# Designing a Minibinder Against a GerMN Domain-Containing Protein

The target is a GerMN domain-containing protein from the Terrabacteria group.

Target sequence: MKKTMALQLLMLIMVLLTGCSDTKNPEQVDQSGETKIYYIDSKTSEIVSENYSMTSDTTKQQVEELLSMLRQPPKTALYKNALPENVTVKKTSYSEDGRLTIHFDSNYSALTGIQEVLCRATIVKTLCQIKEVEYIEFYVNDQPLIDSNGAVVGLMTADDFIDSIESETNYPVSLYFANKKGDGLIESTANINYNGTGSIEELVIKQLINGPTEIGMYPTIPEGTTLLNVTTKEGICYVDFNEKFLEKIPEITNETAIYSVVNSLMELPKRNISKVQFLINGEVVPTYREGFAFDGYFERNLSLIKSTK

Starting binder: MSEEKIQKLMAGLKEALENDDVLGSLDYMYELMVDGNVNIFEYLDDYTEEEKEIVKKYHQQMFKLRLRKR

Predicted starting complex, target first:
């Protein structure tokens, strides 16, 4: 939608004109107490913060104010500044598309490895709190910041860095459970706790094993079923259950049981799963229940999806 | 990254963990995982269960710094 670009241009024009309008809102409620200055915990090397009440009203002044605060000693004794004392911000510039460019002197180049990443993350997290700052890029001695592989780091946003476990853990997925009749699938949206360890496929299957939490939906996986392994390679998700998966749930059709797993995996965004292969105790077996073929690949089956009623 | 270098860096990581050197541990993990593209979880055979849990904790900490990096 072109309105995002037009909004950014309008905000830049408004910045040029707001020199006259900054005095129009002296009674505006101060919300700067929600601003955080980010630091490093000296013992854990975790990114930590202190609350700060920002006083500046214009984008340029807010950038200068927060950069100054990033150099001030933290109030908390265990916290340390991520930006080294000997690194100088030579200048900043702000462009019409919401991009803030920060120019460091050559001393920035002494930062390497995890220390450079921590420095970069704390600065970006602090400055992206400014409403008009949508993107940040770094220059060192007037050249774009280069990573250890020689590639330009480029534009950064607040979304590039996770600032809490809650932000990481809220990963919405679509799960498919049985309807009352057992011949169709009903979609349920669930939030999966994902912290970067293991695979999202594993978490989805474990939720299917745990069963639904909503009225009118029914489990599709037999009690006692355990997930032994799940791996996605070249668009094929290999799902390995113990033999309990082969046990019959009365009233649930073979198609409903199989496609509960298959459709749920294929709804995962950005995993590019196009086929599912089942294994039992590490082996492909020829039949699931009552002669239902089980040794081939399965693809999504949307014809089984029913409305909630 | 060569197997010889991987083993050297993994030995360094183990020593950093034994010395309670958090920043050093994260530096070794960064060099292995980010610069070297090494799955360090395949190299933990001689690590204790306690050390493996600490490696998992530090991996989560590093993940917060890298989620959107392409």
């Amino acid at each position: 939608m072109k309105k995002t670009m037009a909004l950014q241009l309008l905000m830049l024009i408004m910045v040029l004109l707001t020199g006259c309008s900054d005095t129009k809102n002296p009674e505006q409620v101060d919300q700067s107490g929600e601003t955080k200055i980010y630091y490093i915990d000296s013992k854990t090397s975790e990114i930590v913060s202190e609350n700060y009440s920002m006083t500046s009203d214009t984008t340029k002044q807010q950038v200068e104010e927060l950069l100054s605060m990033l150099r001030q000693p933290p109030k908390t004794a265990l916290y340390k500044n991520a930006l080294p004392e000997n690194v100088t911000v030579k200048k900043t510039s702000y462009s019409e598309d919401g991009r803030l460019t920060i120019h460091f002197d050559s001393n920035y180049s002494a930062l390497t490895g995890i220390q450079e990443v921590l420095c970069r993350a704390t600065i970006v997290k602090t400055l992206c709190q400014i409403k008009e700052v949508e993107y940040i890029e770094f220059y060192v001695n007037d050249q774009p910041l280069i990573d250890s592989n020689g590639a330009v780091v480029g534009l950064m946003t607040a979304d590039d860095f996770i600032d809490s476990i809650e932000s990481e853990t809220n990963y919405p997925v679509s799960l498919y459970f049985a309807n009352k009749k057992g011949d169709g699938l009903i979609e349920s949206t669930a939030n999966i706790n994902y912290n970067g360890t293991g695979s999202i496929e594993e978490l989805v299957i474990k939720q299917l094993i745990n069963g639904p939490t909503e009225i009118g939906m029914y489990p599709t996986i037999p009690e006692g079923t355990t997930l032994l392994n799940v791996t996605t390679k070249e668009g094929i998700c290999y799902v390995d259950f113990n033999e309990k998966f082969l046990e019959k749930i009365p009233e649930i059709t073979n198609e409903t049981a199989i496609y509960s797993v298959v459709n749920s995996l294929m709804e995962l965004p950005k995993r590019n799963i196009s086929k599912v292969q089942f294994l039992i105790n590490g082996e492909v077996v020829p039949t699931y229940r009552e002669g239902f073929a089980f040794d081939g690949y399965f693809e999504r089956n949307l014809s089984l999806i029913k409305s909630t009623k | 990254m060569s197997e010889e270098k991987i083993q050297k860096l993994m030995a360094g990581l183990k020593e950093a963990l034994e010395n309670d050197d958090v920043l050093g541990s994260l530096d070794y993990m960064y060099e292995l995982m980010v610069d070297g593209n090494v799955n360090i979880f395949e190299y933990l055979d001689d690590y204790t269960e306690e050390e493996k849990e600490i490696v998992k904790k530090y991996h989560q900490q590093m993940f917060k710094l890298r989620l959107r990096k392409r």

Every structure and every binding effect below was computed by a structure prediction model, and none was measured.

## 1. D to V at position 35

Position 35 sits on the binder's second helix. In the starting design, D35 made an H-bond to the target's S148. The replacement swapped this charged side chain for a smaller, nonpolar valine.

Variant D35V came out with higher predicted affinity than the reference, so it became the new reference. V35 only grazed the target's S148 and N149. The pose shifted, however, and the binder's Y30 now made an H-bond to S148, while Q60 packed against I165. A likely reason is that an uncharged residue here let the helix settle so that Y30 could take over the polar contact with S148.

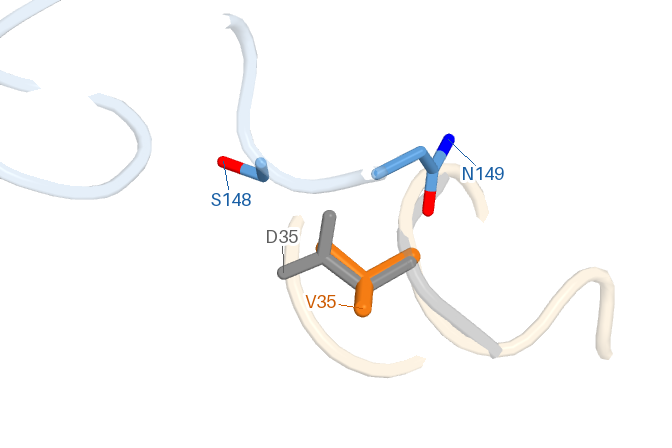
Close-up of D35V near the target's S148 and N149, with the old side chain in gray, the new one in orange and the target's residues in blue. In every panel, a dashed line is a polar contact in that particular model; the text counts only contacts that most of the models share.

## 2. V to S at position 22

V22, also on helix 2, packed against the target's T44. Serine is similar in size but carries a hydroxyl group.

The thing to know about V22S is that it was predicted to strengthen the interaction with the target, and it was carried forward. S22 still packed against T44, and its side chain added H-bonds to S45 and to the backbone of K43 and S45. Next to it, the backbone of L23 also made an H-bond to S45. Q60 lost its contact with I165. The gain probably reflects polarity: this strand edge of the target offers H-bonding groups that valine's side chain cannot use.

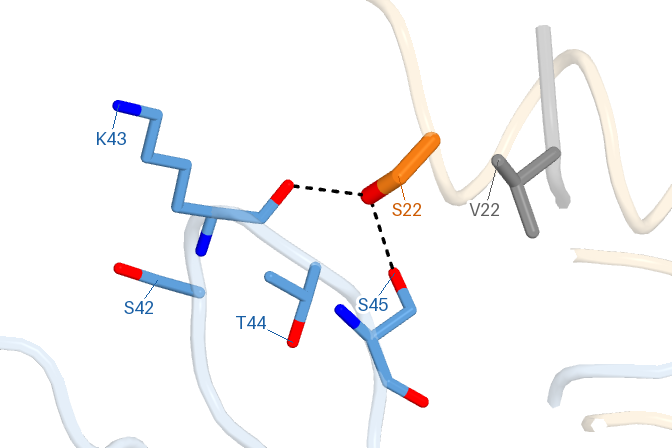
Close-up of V22S beside the target's S42, K43, T44 and S45.

## 3. S to T at 22, F to I at 63, L to I at 65, L to M at 67

Four replacements were made together. S22 held the H-bonds just described, F63 packed against the target's I165, L65 against V117 and L118, and L67 against V117.

Following these changes, the binder was predicted to bind the target much more weakly, and the reference stayed as it was. T22 kept only its packing on T44, and I63 made slight contact with I162 and N195. I65 and M67 actually touched more of the target, with M67 reaching R120, V153, M156 and F161, and R70 formed a salt bridge with D160. Against that, the H-bonds from L23 and Y30 were gone. The lost polar contacts may have outweighed the added packing, but the four changes cannot be separated.

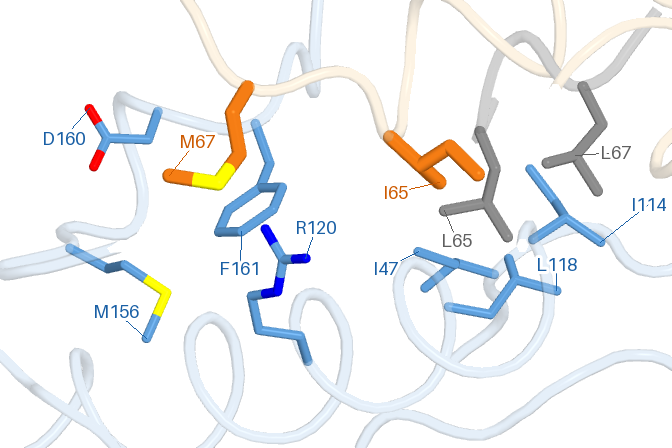
Close-up of L65I and L67M with the target's I47, I114, L118, R120, M156, D160 and F161.

## 4. N to Y at position 37

N37 lies in the loop after helix 2 and had no steady contact with the target. Tyrosine is much larger and brings an aromatic ring.

Variant N37Y had lower predicted affinity than the reference and was set aside. Y37 found no steady partner on the target either, although the pose shifted. The contacts do not explain the drop.

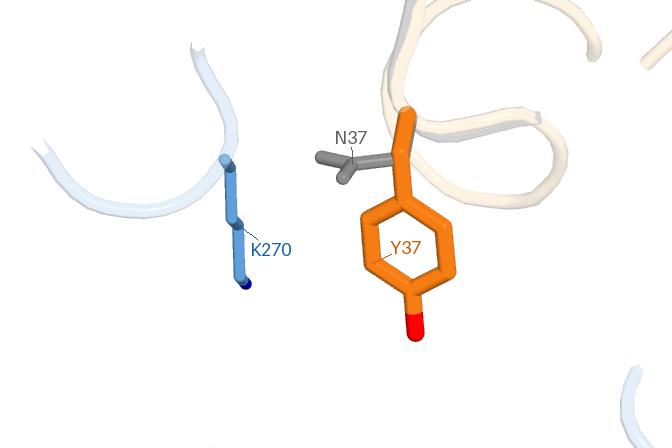
Close-up of N37Y, with the target's K270 drawn.

## 5. L to I at 23, D to F at 27, K to I at 64, R to S at 70

L23 made a backbone H-bond to the target's S45. D27 packed on I114, and its side chain made an H-bond to that residue's backbone. K64 packed on I162 and shared a backbone-to-backbone H-bond with it. R70 lightly touched D147.

The thing to know about this set is that it was predicted to weaken the interaction with the target severely, so the reference was kept. The model could not place the variant on the target with any confidence, leaving no new contacts to interpret. Phenylalanine cannot replace the side-chain H-bond of D27, which may have contributed, but no single change can be blamed.

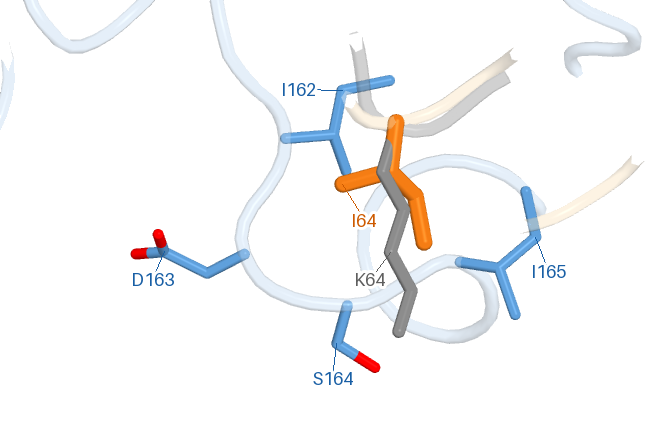
Close-up of K64I, with the target's I162, D163, S164 and I165.

## 6. Y to F at position 30

Y30, on helix 2, packed against the target's G113, I114, V117 and S148, and its hydroxyl made an H-bond to S148. Phenylalanine keeps the ring and removes the hydroxyl.

Following Y30F, the binder was predicted to bind the target about as strongly as before, and the reference did not change. F30 packed on the same four residues without the H-bond. Elsewhere, H59 gained contact with G196, Q60 with I165, and R66 with the backbone of D160. The aromatic ring probably matters more here than the hydroxyl, though the new contacts may also have compensated.

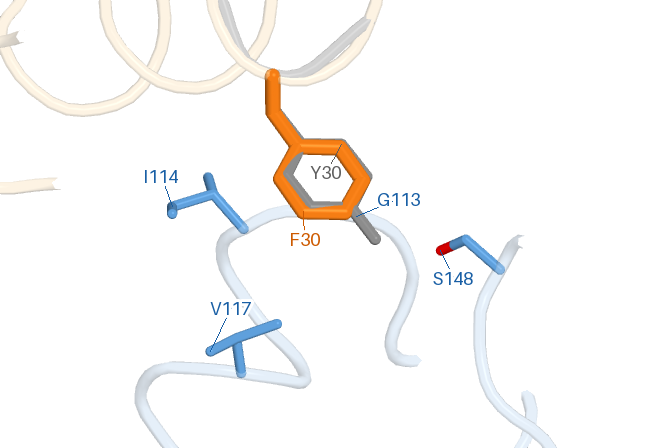
Close-up of Y30F against the target's G113, I114, V117 and S148.

## 7. R to L at position 70

R70, at the very end of the binder, lightly touched the target's D147. Leucine trades its positive charge for a shorter, greasy side chain.

Variant R70L had a predicted affinity matching the reference, which was retained. L70 packed against Y194 instead. R66 gained an H-bond to the backbone of D160, while Q61 lost one to the backbone of S45. These modest exchanges may simply have balanced out.

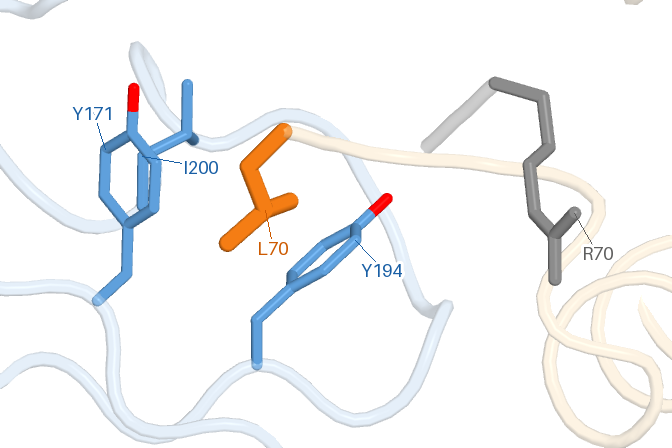
Close-up of R70L, with the target's Y171, Y194 and I200.

## 8. S to A at 22, Y to Q at 30, Q to S at 61, F to S at 63

This set touched four contact positions. S22 had its H-bonds along K43 and S45, and Y30 had its ring packing and its H-bond to S148. Q61 packed on the target's E46 and made side-chain H-bonds to the backbone of T44 and S45. F63 packed on I165.

The thing to know about this combination is that it was predicted to weaken the interaction with the target by a wide margin, so it was not carried forward. No trustworthy placement on the target emerged. Since Y30F alone held level, a missing hydroxyl at position 30 is unlikely to be the whole story. The set also removed two aromatic rings and several polar side chains, a plausible but undivided cause.

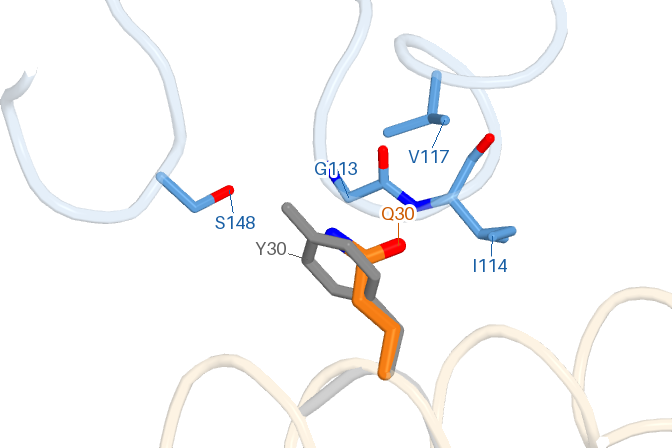
Close-up of Y30Q, with the target's G113, I114, V117 and S148.

## 9. E to Q at 31, N to Y at 37, E to D at 42

None of the three original residues had a steady contact with the target. The tyrosine at position 37 returned, now with two companions.

Following these replacements, the binder was predicted to bind the target more strongly, and all three were carried forward. D42 packed on T231 and T232, made H-bonds with T232 and K233, and formed a salt bridge with R271. Y37 made an H-bond to N149, while Q31 still touched nothing. One unfavorable feature appeared too: the binder's E3 came close to the target's E234, which has the same charge. D42's negative charge suits R271, a likely source of the gain. N37Y had looked worse alone, so it probably does not account for the improvement by itself.

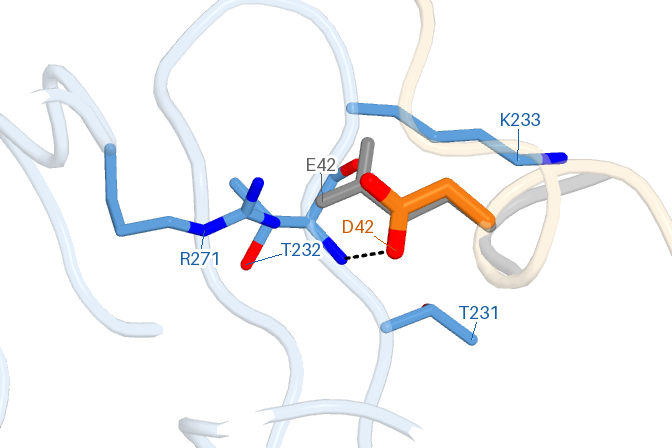
Close-up of E42D, with the target's T231, T232, K233 and R271.

## 10. K to M at 64, R to F at 68, K to N at 69

K64 packed on the target's I162 and I165 and shared a backbone-to-backbone H-bond with I162. R68 and K69 had no steady contact in the reference.

Variant K64M, R68F, K69N showed higher predicted affinity than the reference and replaced it. M64 kept every contact K64 had made. F68 touched nothing, and N69 lightly met K270. Q60 gained an H-bond to the backbone of N195, but the H-bonds from D27 and Y37 disappeared, as did N39's contact with R271. An uncharged side chain may suit the two isoleucines near position 64 better than lysine does, though the three changes were not tested apart.

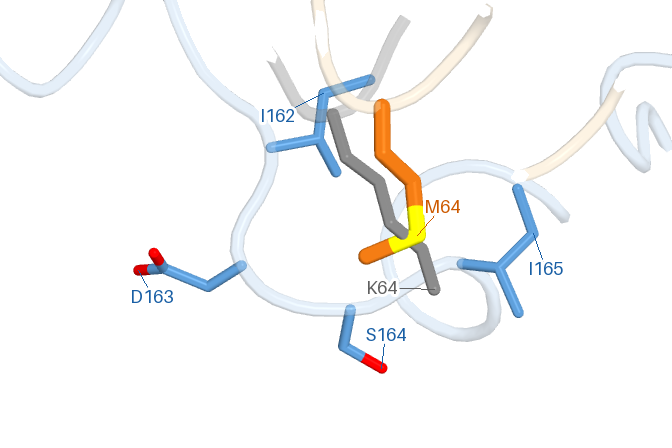
Close-up of K64M, with the target's I162, D163, S164 and I165.

## 11. M to E at 33, Y to F at 47, L to V at 67

Only L67 touched the target, packing on V117. M33 and Y47 had no steady contact.

The thing to know about this trio is that it was predicted to leave the interaction with the target essentially alone, so the reference stood. V67 still packed on V117, and E33 and F47 remained without contacts. M62 gained contact with I114 while F63 lost I165. Valine is also nonpolar, which probably explains why V117 accepted it.

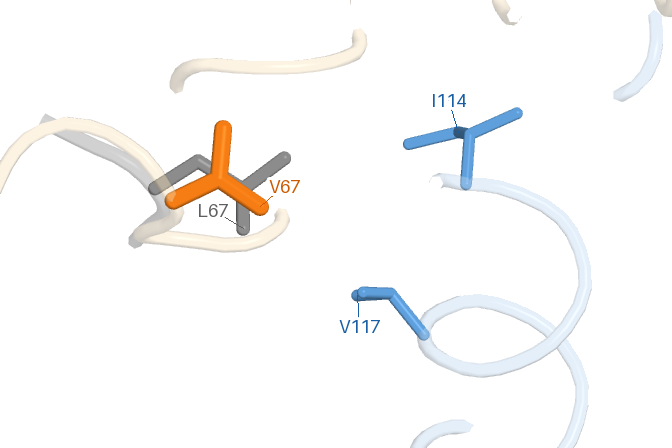
Close-up of L67V, with the target's I114 and V117.

## 12. G to K at 12, L to I at 17, Y to F at 58, R to G at 66

R66 was the busy residue here: it made an H-bond to the backbone of the target's D159, packed on D160 and I162, and formed a salt bridge with E168. Y58 grazed T44, and positions 12 and 17 lay away from the target.

Following these four changes, the binder was predicted to bind the target more strongly, and the set was carried forward. G66 kept only a faint touch on D160, F58 still grazed T44, and L65 gained packing on I47. The contacts do not explain the improvement, since the set gave up a salt bridge. They do suggest that R66 was not essential.

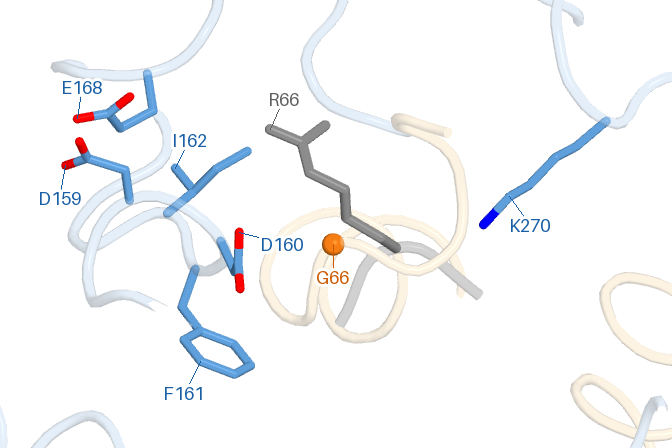
Close-up of R66G, with the target's D159, D160, F161, I162, E168 and K270.

## 13. L to F at 26, D to N at 27, V to E at 35, F to W at 63

L26 and D27 both packed on the target's I114. V35 grazed S148 and N149, and F63 packed on I162, Y171, Y194 and G196.

Variant L26F, D27N, V35E, F63W had lower predicted affinity than the reference, which was kept. Many contacts nonetheless looked richer. F26 reached S45, I114 and L118, N27 made an H-bond to the backbone of I114, E35 made one to S148, and W63 held the same four neighbors as F63. The losses were Q61's H-bond to the backbone of T44 and L65's packing on I47. Those losses seem too small to settle the matter, so the cause stays open.

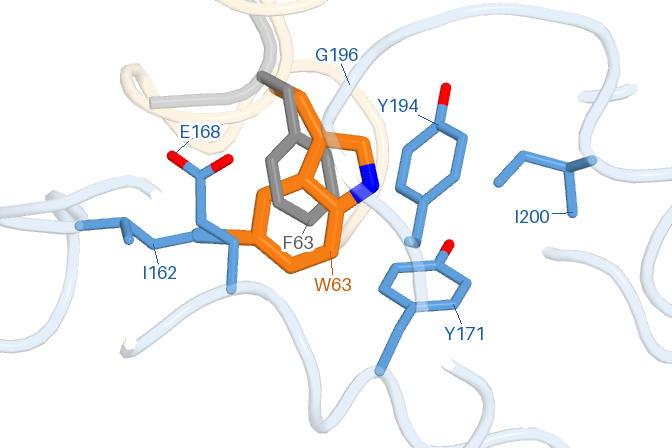
Close-up of F63W, with the target's I162, E168, Y171, Y194, G196 and I200.

## 14. K to E at 5, G to A at 24, L to V at 67

L67 again packed on the target's V117, while K5 and G24 had no steady contact.

The thing to know about this set is that it was predicted to leave the interaction with the target much as it was, and the reference remained. V67 kept V117, the other two positions stayed clear of the target, and F63 gained contact with N195. As before, one nonpolar side chain probably served about as well as the other.

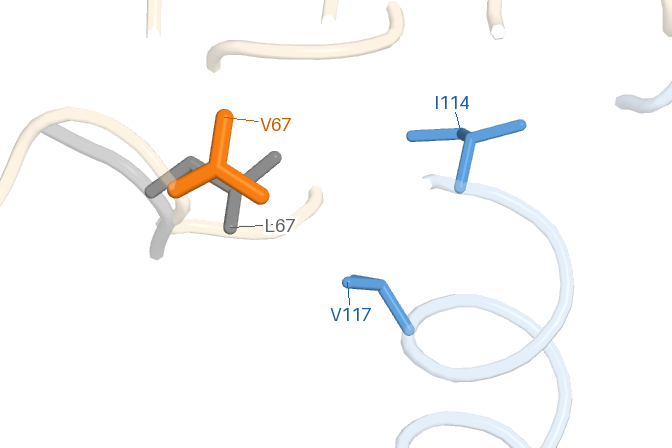
Close-up of L67V in this second combination, with the target's I114 and V117.

## 15. S to A at position 25

S25 is on helix 2 but had no steady contact with the target. Alanine removes its hydroxyl.

Following S25A, the binder was predicted to bind the target as strongly as before, so the reference did not change. A25 made no steady contact either. With no partner on the target, the hydroxyl probably had little to contribute.

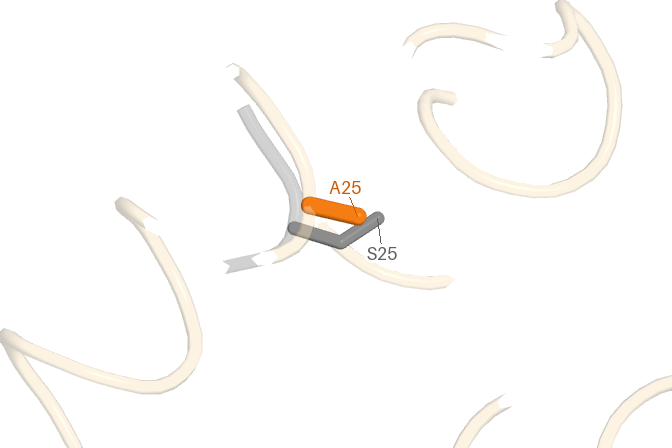
Close-up of S25A, where no target residue is close enough to be drawn.

## The final design

The best design overall was the one from trial 12, predicted to bind far more strongly than the starting binder.

Final binder: MSEEKIQKLMAKLKEAIENDDSLGSLDYMYQLMVVGYVNIFDYLDDYTEEEKEIVKKFHQQMFMLGLFNR

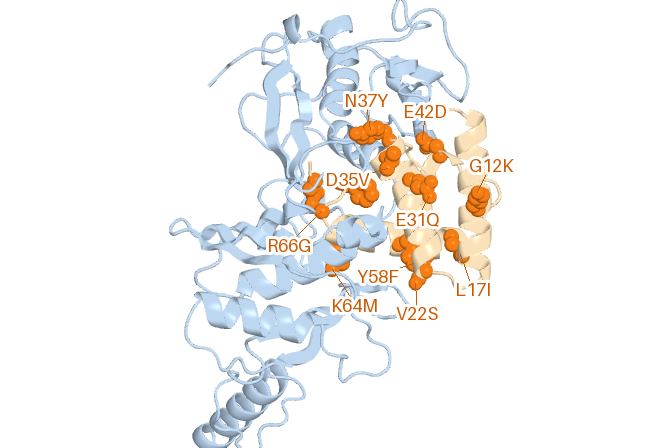
The whole final complex, with the target in pale blue, the binder in pale orange and the side chains that differ from the start as orange spheres.

## What this target wants from a binder

The predictions favor a helix 2 that combines polar and nonpolar contacts. Position 22 wants a small polar side chain: serine improved on valine by itself, while threonine and alanine appeared only in much weaker combinations. Position 30 wants an aromatic ring over I114 and V117, with the hydroxyl apparently optional. Leucine at 26 suits I114. At 35, valine did better than aspartate, and the set that restored an acid there was weaker.

On helix 3, phenylalanine at 63 fits among I162, Y171, Y194 and G196. Isoleucine, serine and tryptophan there all came in weaker sets, so that preference is suggestive rather than proven. Q60 and Q61 supply H-bonds to the target's backbone, and methionine at 64 is a reasonable choice beside I162 and I165. Position 67 accepts leucine or valine against V117.

Aspartate at 42 is worth keeping near T231 and R271, although its salt bridge is absent from the final pose. The predictions advise against stripping rings and polar side chains from several contact positions at once. They also warn against judging a design by its contacts alone: losing R66's salt bridge accompanied a gain, and richer contacts in trial 13 accompanied a loss.